Designing a minibinder against a Solibacillus CxxH/CxxC protein

Our target was a CxxH/CxxC protein from Solibacillus, possibly just one domain of it.

The target sequence: MYTTGREEKGLSFLLVFCLLQWVVDNISKIVNKFVEISEKKEGLKMKTYSCETHIDHALDMHVAETEQFPMMDFLSEEEKLSTTCSYCEQSATYVVSSK

The starting binder, 69 residues long: SMFEELRRRAYRLLDEDRNAAMLLLYAAMRAQGRPSLRSIMLMRELNRAESRRRARRIVDEIVDIMAAQ

A model of the two together, with the target as the first chain:
């Protein structure tokens, strides 16, 4: 599929380009507001636990709340047995936390 | 190309503010849909990368995954 036609490349380019441009244009504003919010939230460290189904949601929420990409790690087998996903009834597989 | 521009911007941000580079890459991958587990694990490795060369190789792999979709 490497040799795509101009129309395929043009449509994909337009969609991705618009989204990337919006991201680039807005990311500095988001980062600046996050620094201000983080200074107000000092002293609280939050951990979020997620299953395989909800790891992307957990990441999205952390980024939205903190304007930082979080630390992420796997739970041990013992931890999985005692930890429920924050978003459903499944066993958690991951922990997402502030750096 | 658009992905080459993304790569260049991510490289510049790695030198200045790694979190900003990671947010840019994450936003780009979410724009394409649900990120794959491999892309998420590469983001985790990018967070841990201790050298500029390793960080850039991880960025390359993330961008290559996005470009292949």
């Amino acid at each position: 599929m490497y040799t795509t036609g101009r129309e395929e490349k043009g449509l994909s380019f337009l969609l991705v380009f618009c989204l990337l441009q919006w991201v680039v244009d807005n990311i500095s504003k988001i980062v600046n507001k996050f620094v201000e919010i983080s200074e107000k939230k000092e002293g609280l460290k939050m951990k979020t636990y997620s299953c395989e189904t909800h790891i992307d949601h957990a990441l999205d929420m952390h980024v939205a709340e903190t304007e930082q990409f979080p630390m992420m790690d796997f739970l041990s087998e013992e931890e999985k047995l005692s930890t429920t996903c924050s978003y459903c009834e499944q066993s958690a597989t991951y922990v997402v936390s502030s750096k | 190309s658009m992905f080459e521009e993304l790569r260049r911007r991510a490289y510049r941000l790695l030198d200045e503010d790694r979190n900003a580079a990671m947010l840019l890459l994450y936003a780009a991958m979410r724009a394409q849909g649900r990120p794959s587990l491999r892309s998420i694990m590469l983001m985790r490795e990018l967070n841990r990368a201790e050298s500029r060369r390793r960080a850039r190789r991880i960025v390359d792999e993330i961008v290559d995954i996005m470009a292949a979709q």

The site on the target ran from a helix bearing Glu52, Asp56, Leu59, Asp60 and Val63, through a loop from Glu67 to Pro70, into a strand from Met71 to Phe74. The binder faced it with its second and third helices and the loop between them. Every structure and every shift in binding here was computed, and none was checked by experiment. Each round mutated the best design so far, which we call the baseline, and was compared with it.

1. We began with Y26F. The binder's Tyr26, on helix 2, lay against the target's Leu59 and Phe69 and hydrogen-bonded to Asp60 and the backbone of Asp56. Predicted binding was greatly diminished. Phenylalanine kept the hydrophobic contacts and added Val63 and Pro70, but the hydrogen bonds vanished. The hydroxyl apparently mattered more than the extra packing.

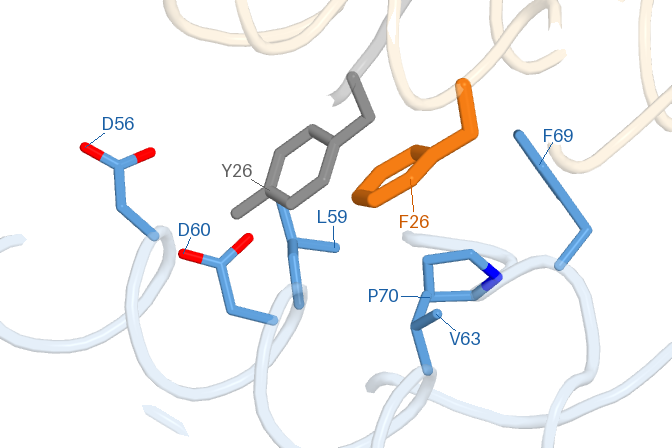
Y26F beside the target's Asp56, Leu59, Asp60 and Phe69, with the old side chain gray, the new one orange and target residues blue. Here and below, any dashes link polar atoms that lie close in one sampled model; the description keeps to bonds found in a majority of the models.

2. Next came I40V, on helix 3, where the isoleucine touched the target's Leu59 and Met72. This mutation was expected to weaken the complex. Valine, one carbon shorter, reached only Met72, presumably leaving the hydrophobic patch less well filled.

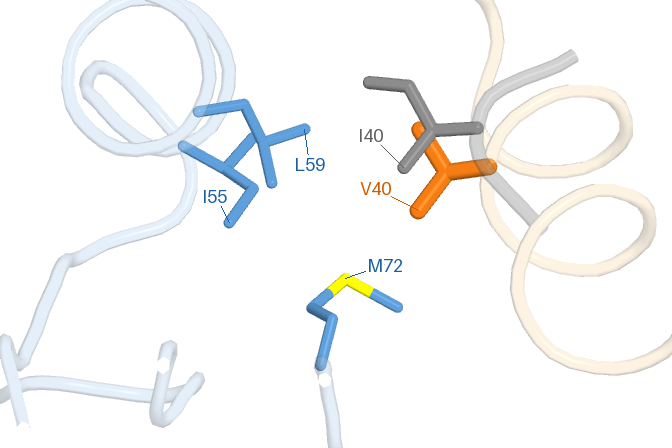
I40V with the target's Ile55, Leu59 and Met72.

3. L23N replaced a helix 2 leucine resting on the target's Val63, Gln68 and Phe69. The model suggested far less avid binding. Asparagine met the target's Phe34 and hydrogen-bonded to the backbone of Glu67 and Phe69, but this seemed poor compensation for the leucine's nonpolar packing.

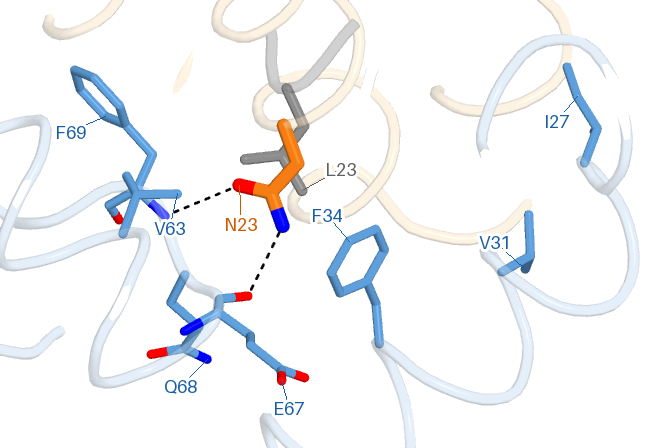
L23N with the target's Phe34, Val63, Glu67, Gln68 and Phe69.

4. M22F+A28Q changed two helix 2 residues: Met22 leaned on the target's Phe69, while Ala28 had no lasting contact. The pair was predicted to impair binding severely. The model could no longer place the binder reliably, so we could not single out either mutation.

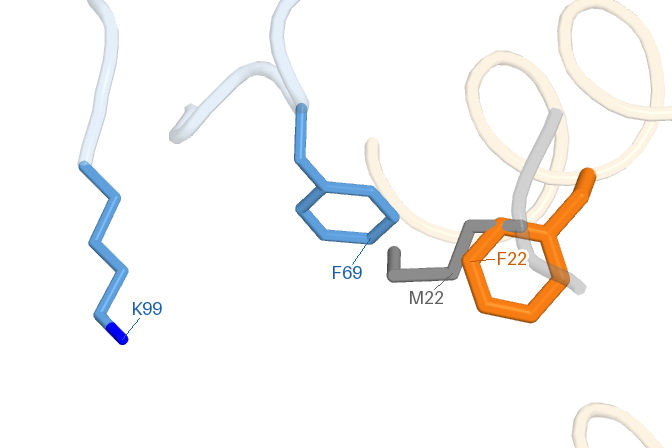
M22F near the target's Phe69 and Lys99.

5. R34L altered the binder's connecting loop, where Arg34 lay against the target's Asp56, formed a salt bridge with it, and hydrogen-bonded to the backbone of Glu52 and Thr53. It was computed to be unfavorable for binding. Leucine still touched Asp56, and the binder's Leu37 picked up Phe74, but the polar links were gone. This acidic corner seemed to prefer a positive hydrogen-bond donor.

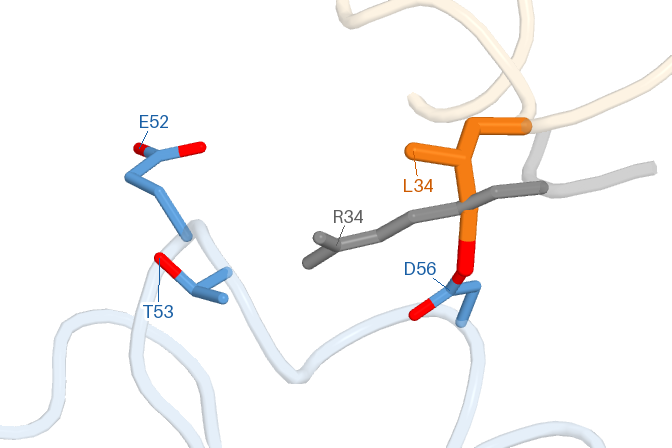
R34L with the target's Glu52, Thr53 and Asp56.

6. L23E+M43F changed the leucine on the target's Val63, Gln68 and Phe69, along with a helix 3 methionine that also touched Phe69. According to the structural model, binding decreased sharply. No dependable arrangement emerged. A negative charge in nonpolar surroundings near Glu67 could have been costly, as could a rigid ring replacing a flexible methionine.

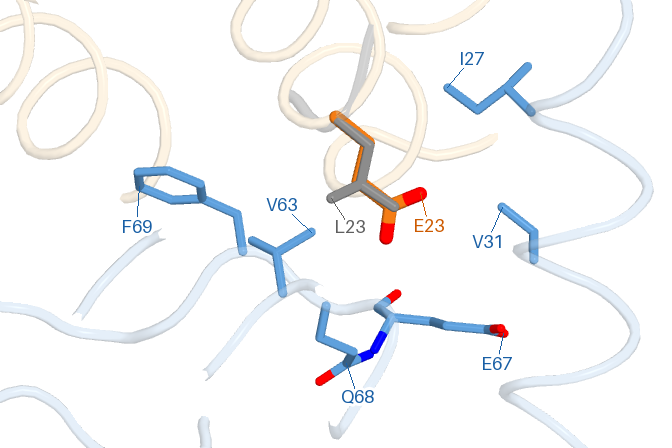
L23E, overlaid on the earlier design's pose, with the target's Val63, Glu67, Gln68 and Phe69.

7. Here we examined Y26N+M43F, replacing the tyrosine that reached the target's Asp56, Leu59, Asp60 and Phe69, and the methionine on Phe69. Predicted binding was heavily diminished, and the binder's position became uncertain. Asparagine plausibly lacked the tyrosine's reach and ring, although M43F could have contributed.

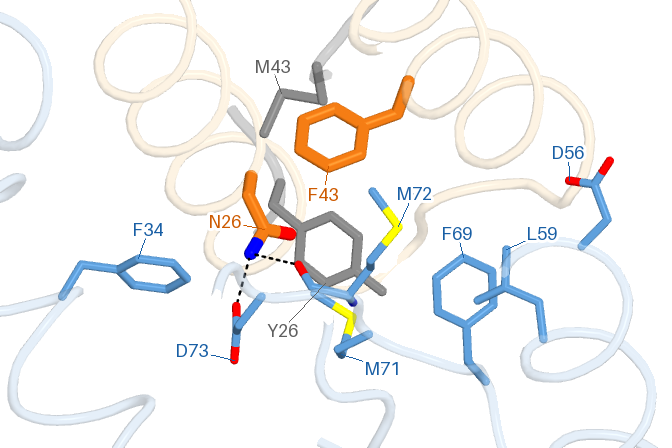
Y26N+M43F with the target's Asp56, Leu59, Phe69 and Met71.

8. M43T changed only that methionine on the target's Phe69. It was expected to weaken the complex greatly, and the model settled on no convincing binding mode. Threonine is short, polar and less suited to helices, so a long, pliable nonpolar chain may have been needed here.

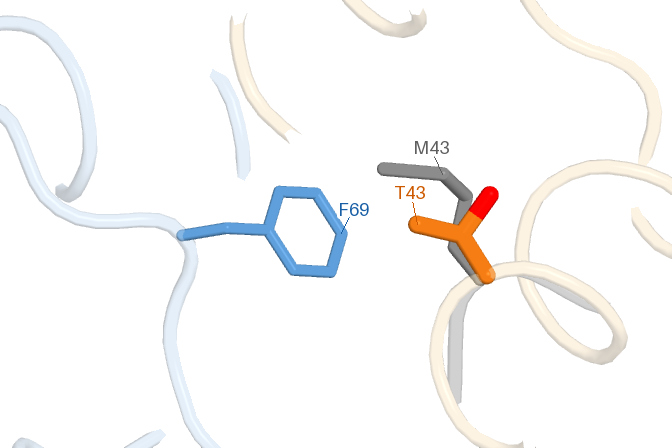
M43T, overlaid on the earlier design's pose, with the target's Phe69.

9. D17S+L23V paired a binder loop aspartate, which had no consistent target contact, with the leucine on the target's Val63, Gln68 and Phe69. By prediction, this binder may well have bound far less avidly. Its docking was unresolved. Valine might have been too short, consistent with the earlier losses at position 23, but D17S was never tested alone.

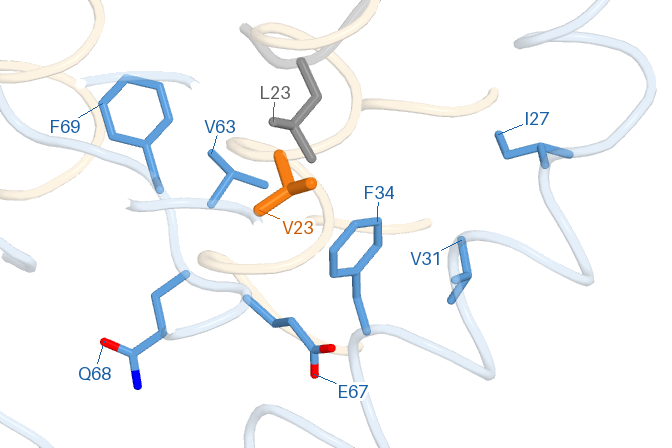
L23V with the target's Val63, Gln68 and Phe69.

10. A27R lengthened a helix 2 residue that had made no regular contact with the target. It was predicted to improve binding. The arginine formed a salt bridge with the target's Glu67, apparently recruiting a charge beyond alanine's reach. A27R was carried into the new baseline.

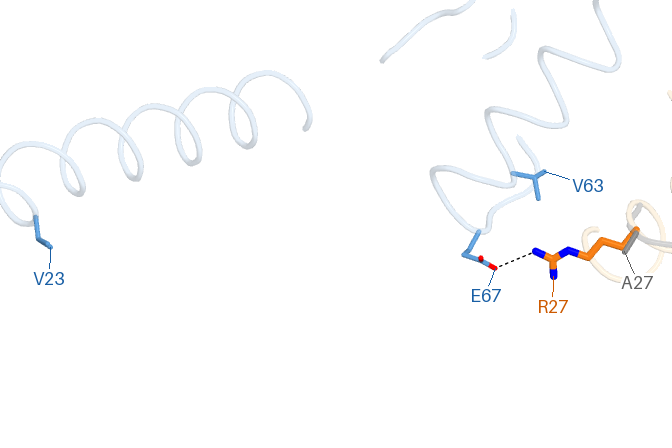
A27R with the target's Val23, Val63 and Glu67.

11. M22V+R30Y replaced the methionine on the target's Phe69 and a helix 2 arginine salt-bridged to Asp56 and Asp60. The combination was computed to be highly unfavorable for binding. With no trustworthy model of the complex, lost charge pairing and lost packing both remained possible causes.

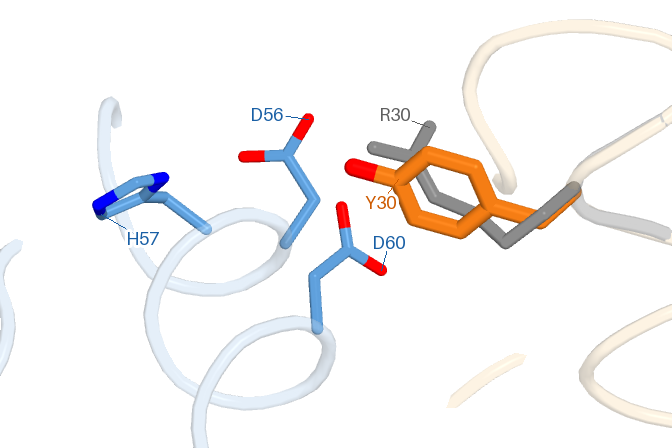
R30Y, overlaid on the earlier design's pose, with the target's Asp56, His57 and Asp60.

12. N19S shortened a helix 2 asparagine that touched the target's Gln68 and hydrogen-bonded to the backbone of Phe69. In the structural model, it decreased binding. Serine only grazed Gln68, the binder's Leu23 lost Gln68 and Phe69, and its Arg48 lost a salt bridge to Asp73. Asparagine had perhaps helped hold the binder against the target loop.

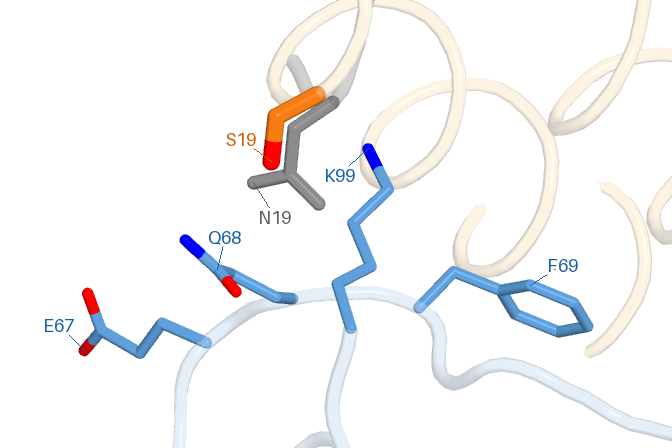
N19S with the target's Glu67, Gln68 and Phe69.

13. We then examined N19K+R44Q. Besides that asparagine on the target's Gln68 and Phe69, it changed Arg44 on helix 3, which lay on Met72, hydrogen-bonded to its backbone and paired with Asp73. Predicted binding was diminished. Lysine kept only Gln68, while glutamine touched Met71 and bonded to the backbone of Pro70. The salt bridges from binder positions 44 and 27 disappeared, as did some Leu23 packing, and any of these losses could have mattered.

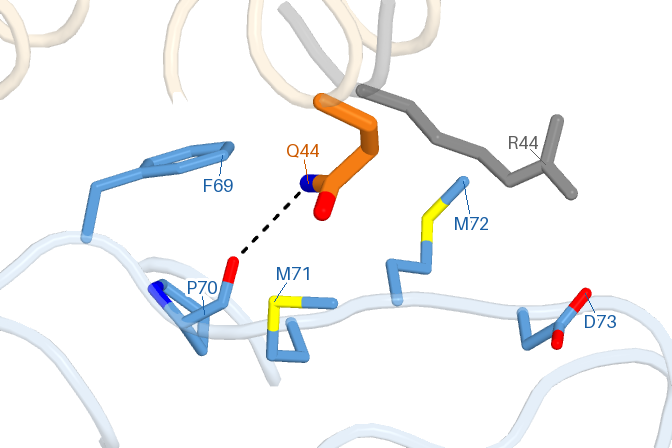
R44Q with the target's Pro70, Met71, Met72 and Asp73.

14. R30Q+M41S replaced the arginine paired with the target's Asp56 and Asp60, and a helix 3 methionine lying on Met72 and Phe74. We saw a weaker complex in the prediction. Glutamine offered just a hydrogen bond to Asp60, serine had no lasting contact, and the binder's Arg27 lost Glu67. Reduced charge pairing was a reasonable explanation, though the mutations were not separated.

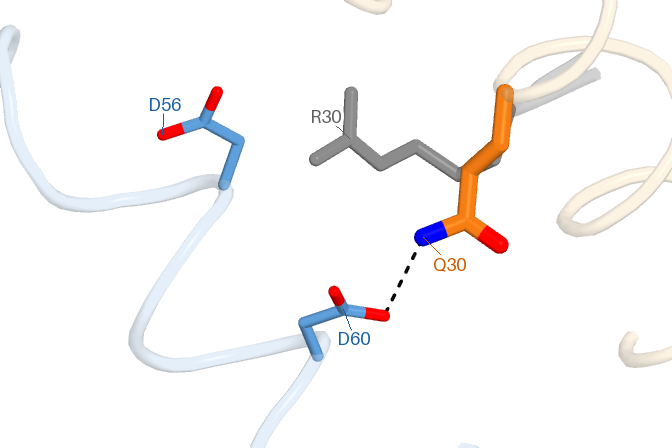
R30Q with the target's Asp56 and Asp60.

15. M41H+N47I changed the methionine on the target's Met72 and Phe74, and a helix 3 asparagine that only brushed Met71 and Lys99. The model suggested more avid binding. Histidine made no persistent contact, but isoleucine settled on Met71 and the binder shifted. Its Tyr26, Met29 and Arg30 gained packing on Pro70, Phe69 and Asp56, respectively, while Asn19 and Leu23 gave up some contacts. Better hydrophobic coverage may have helped, but neither mutation could be credited alone. Both joined the baseline.

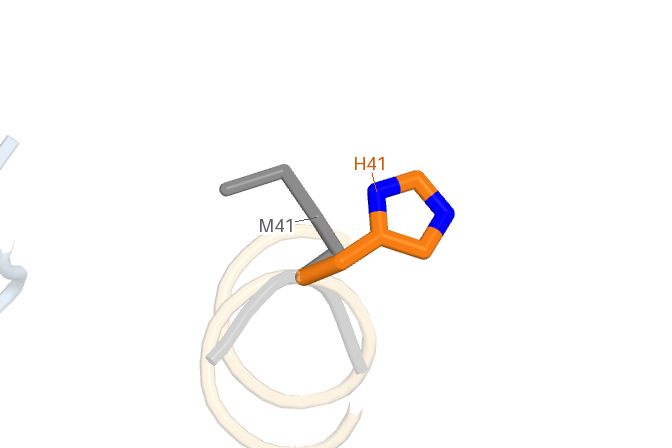
M41H, with the old binder overlaid on the new pose and no target residue near enough to draw.

16. Y26W+S39A replaced the tyrosine, by then nestled among the target's Leu59, Val63, Phe69 and Pro70 and hydrogen-bonded to Asp60, plus a helix 3 serine without stable target contacts. The pair was expected to impair binding severely, and no credible placement was found. Tryptophan's bulk and missing hydroxyl were likely suspects, although S39A could not be excluded.

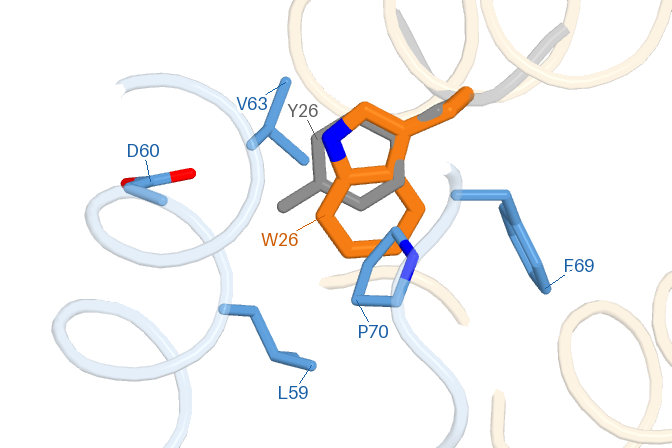
Y26W with the target's Leu59, Asp60, Val63, Phe69 and Pro70.

The best design thus came from round 15 and carried A27R+M41H+N47I. It was predicted to bind far better than the start, with a confidently modelled interface.

The final sequence: SMFEELRRRAYRLLDEDRNAAMLLLYRAMRAQGRPSLRSIHLMRELIRAESRRRARRIVDEIVDIMAAQ

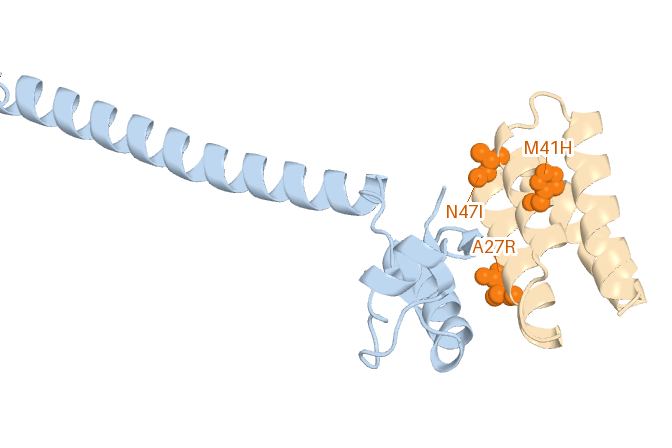
The final complex, with the target pale blue, the binder pale orange and the side chains that differ from the start as orange spheres.

What did this target want? The predictions favored a hydrophobic center around its Phe69 and Met71, covered by the binder's Met22, Met29, Ile40, Met43 and Ile47, with Leu23 against the neighboring loop. At binder position 26 they favored tyrosine, whose ring packed while its hydroxyl reached Asp60, and at position 19 an asparagine bonding to the target loop's backbone.

Around that center, they favored arginines facing the target's acids: Arg30 at Asp60, Arg34 at Glu52 and Asp56, and Arg44 at Asp73. Arg27 was predicted to help when introduced, though its bridge to Glu67 was absent from the final model. The predictions argued against shortening the side chains at 40 and 43, making 23 polar or removing the hydroxyl at 26. They also argued against neutralizing the arginines and, more tentatively, against adding bulkier rings at 22, 26 or 43, which were only tried in combination.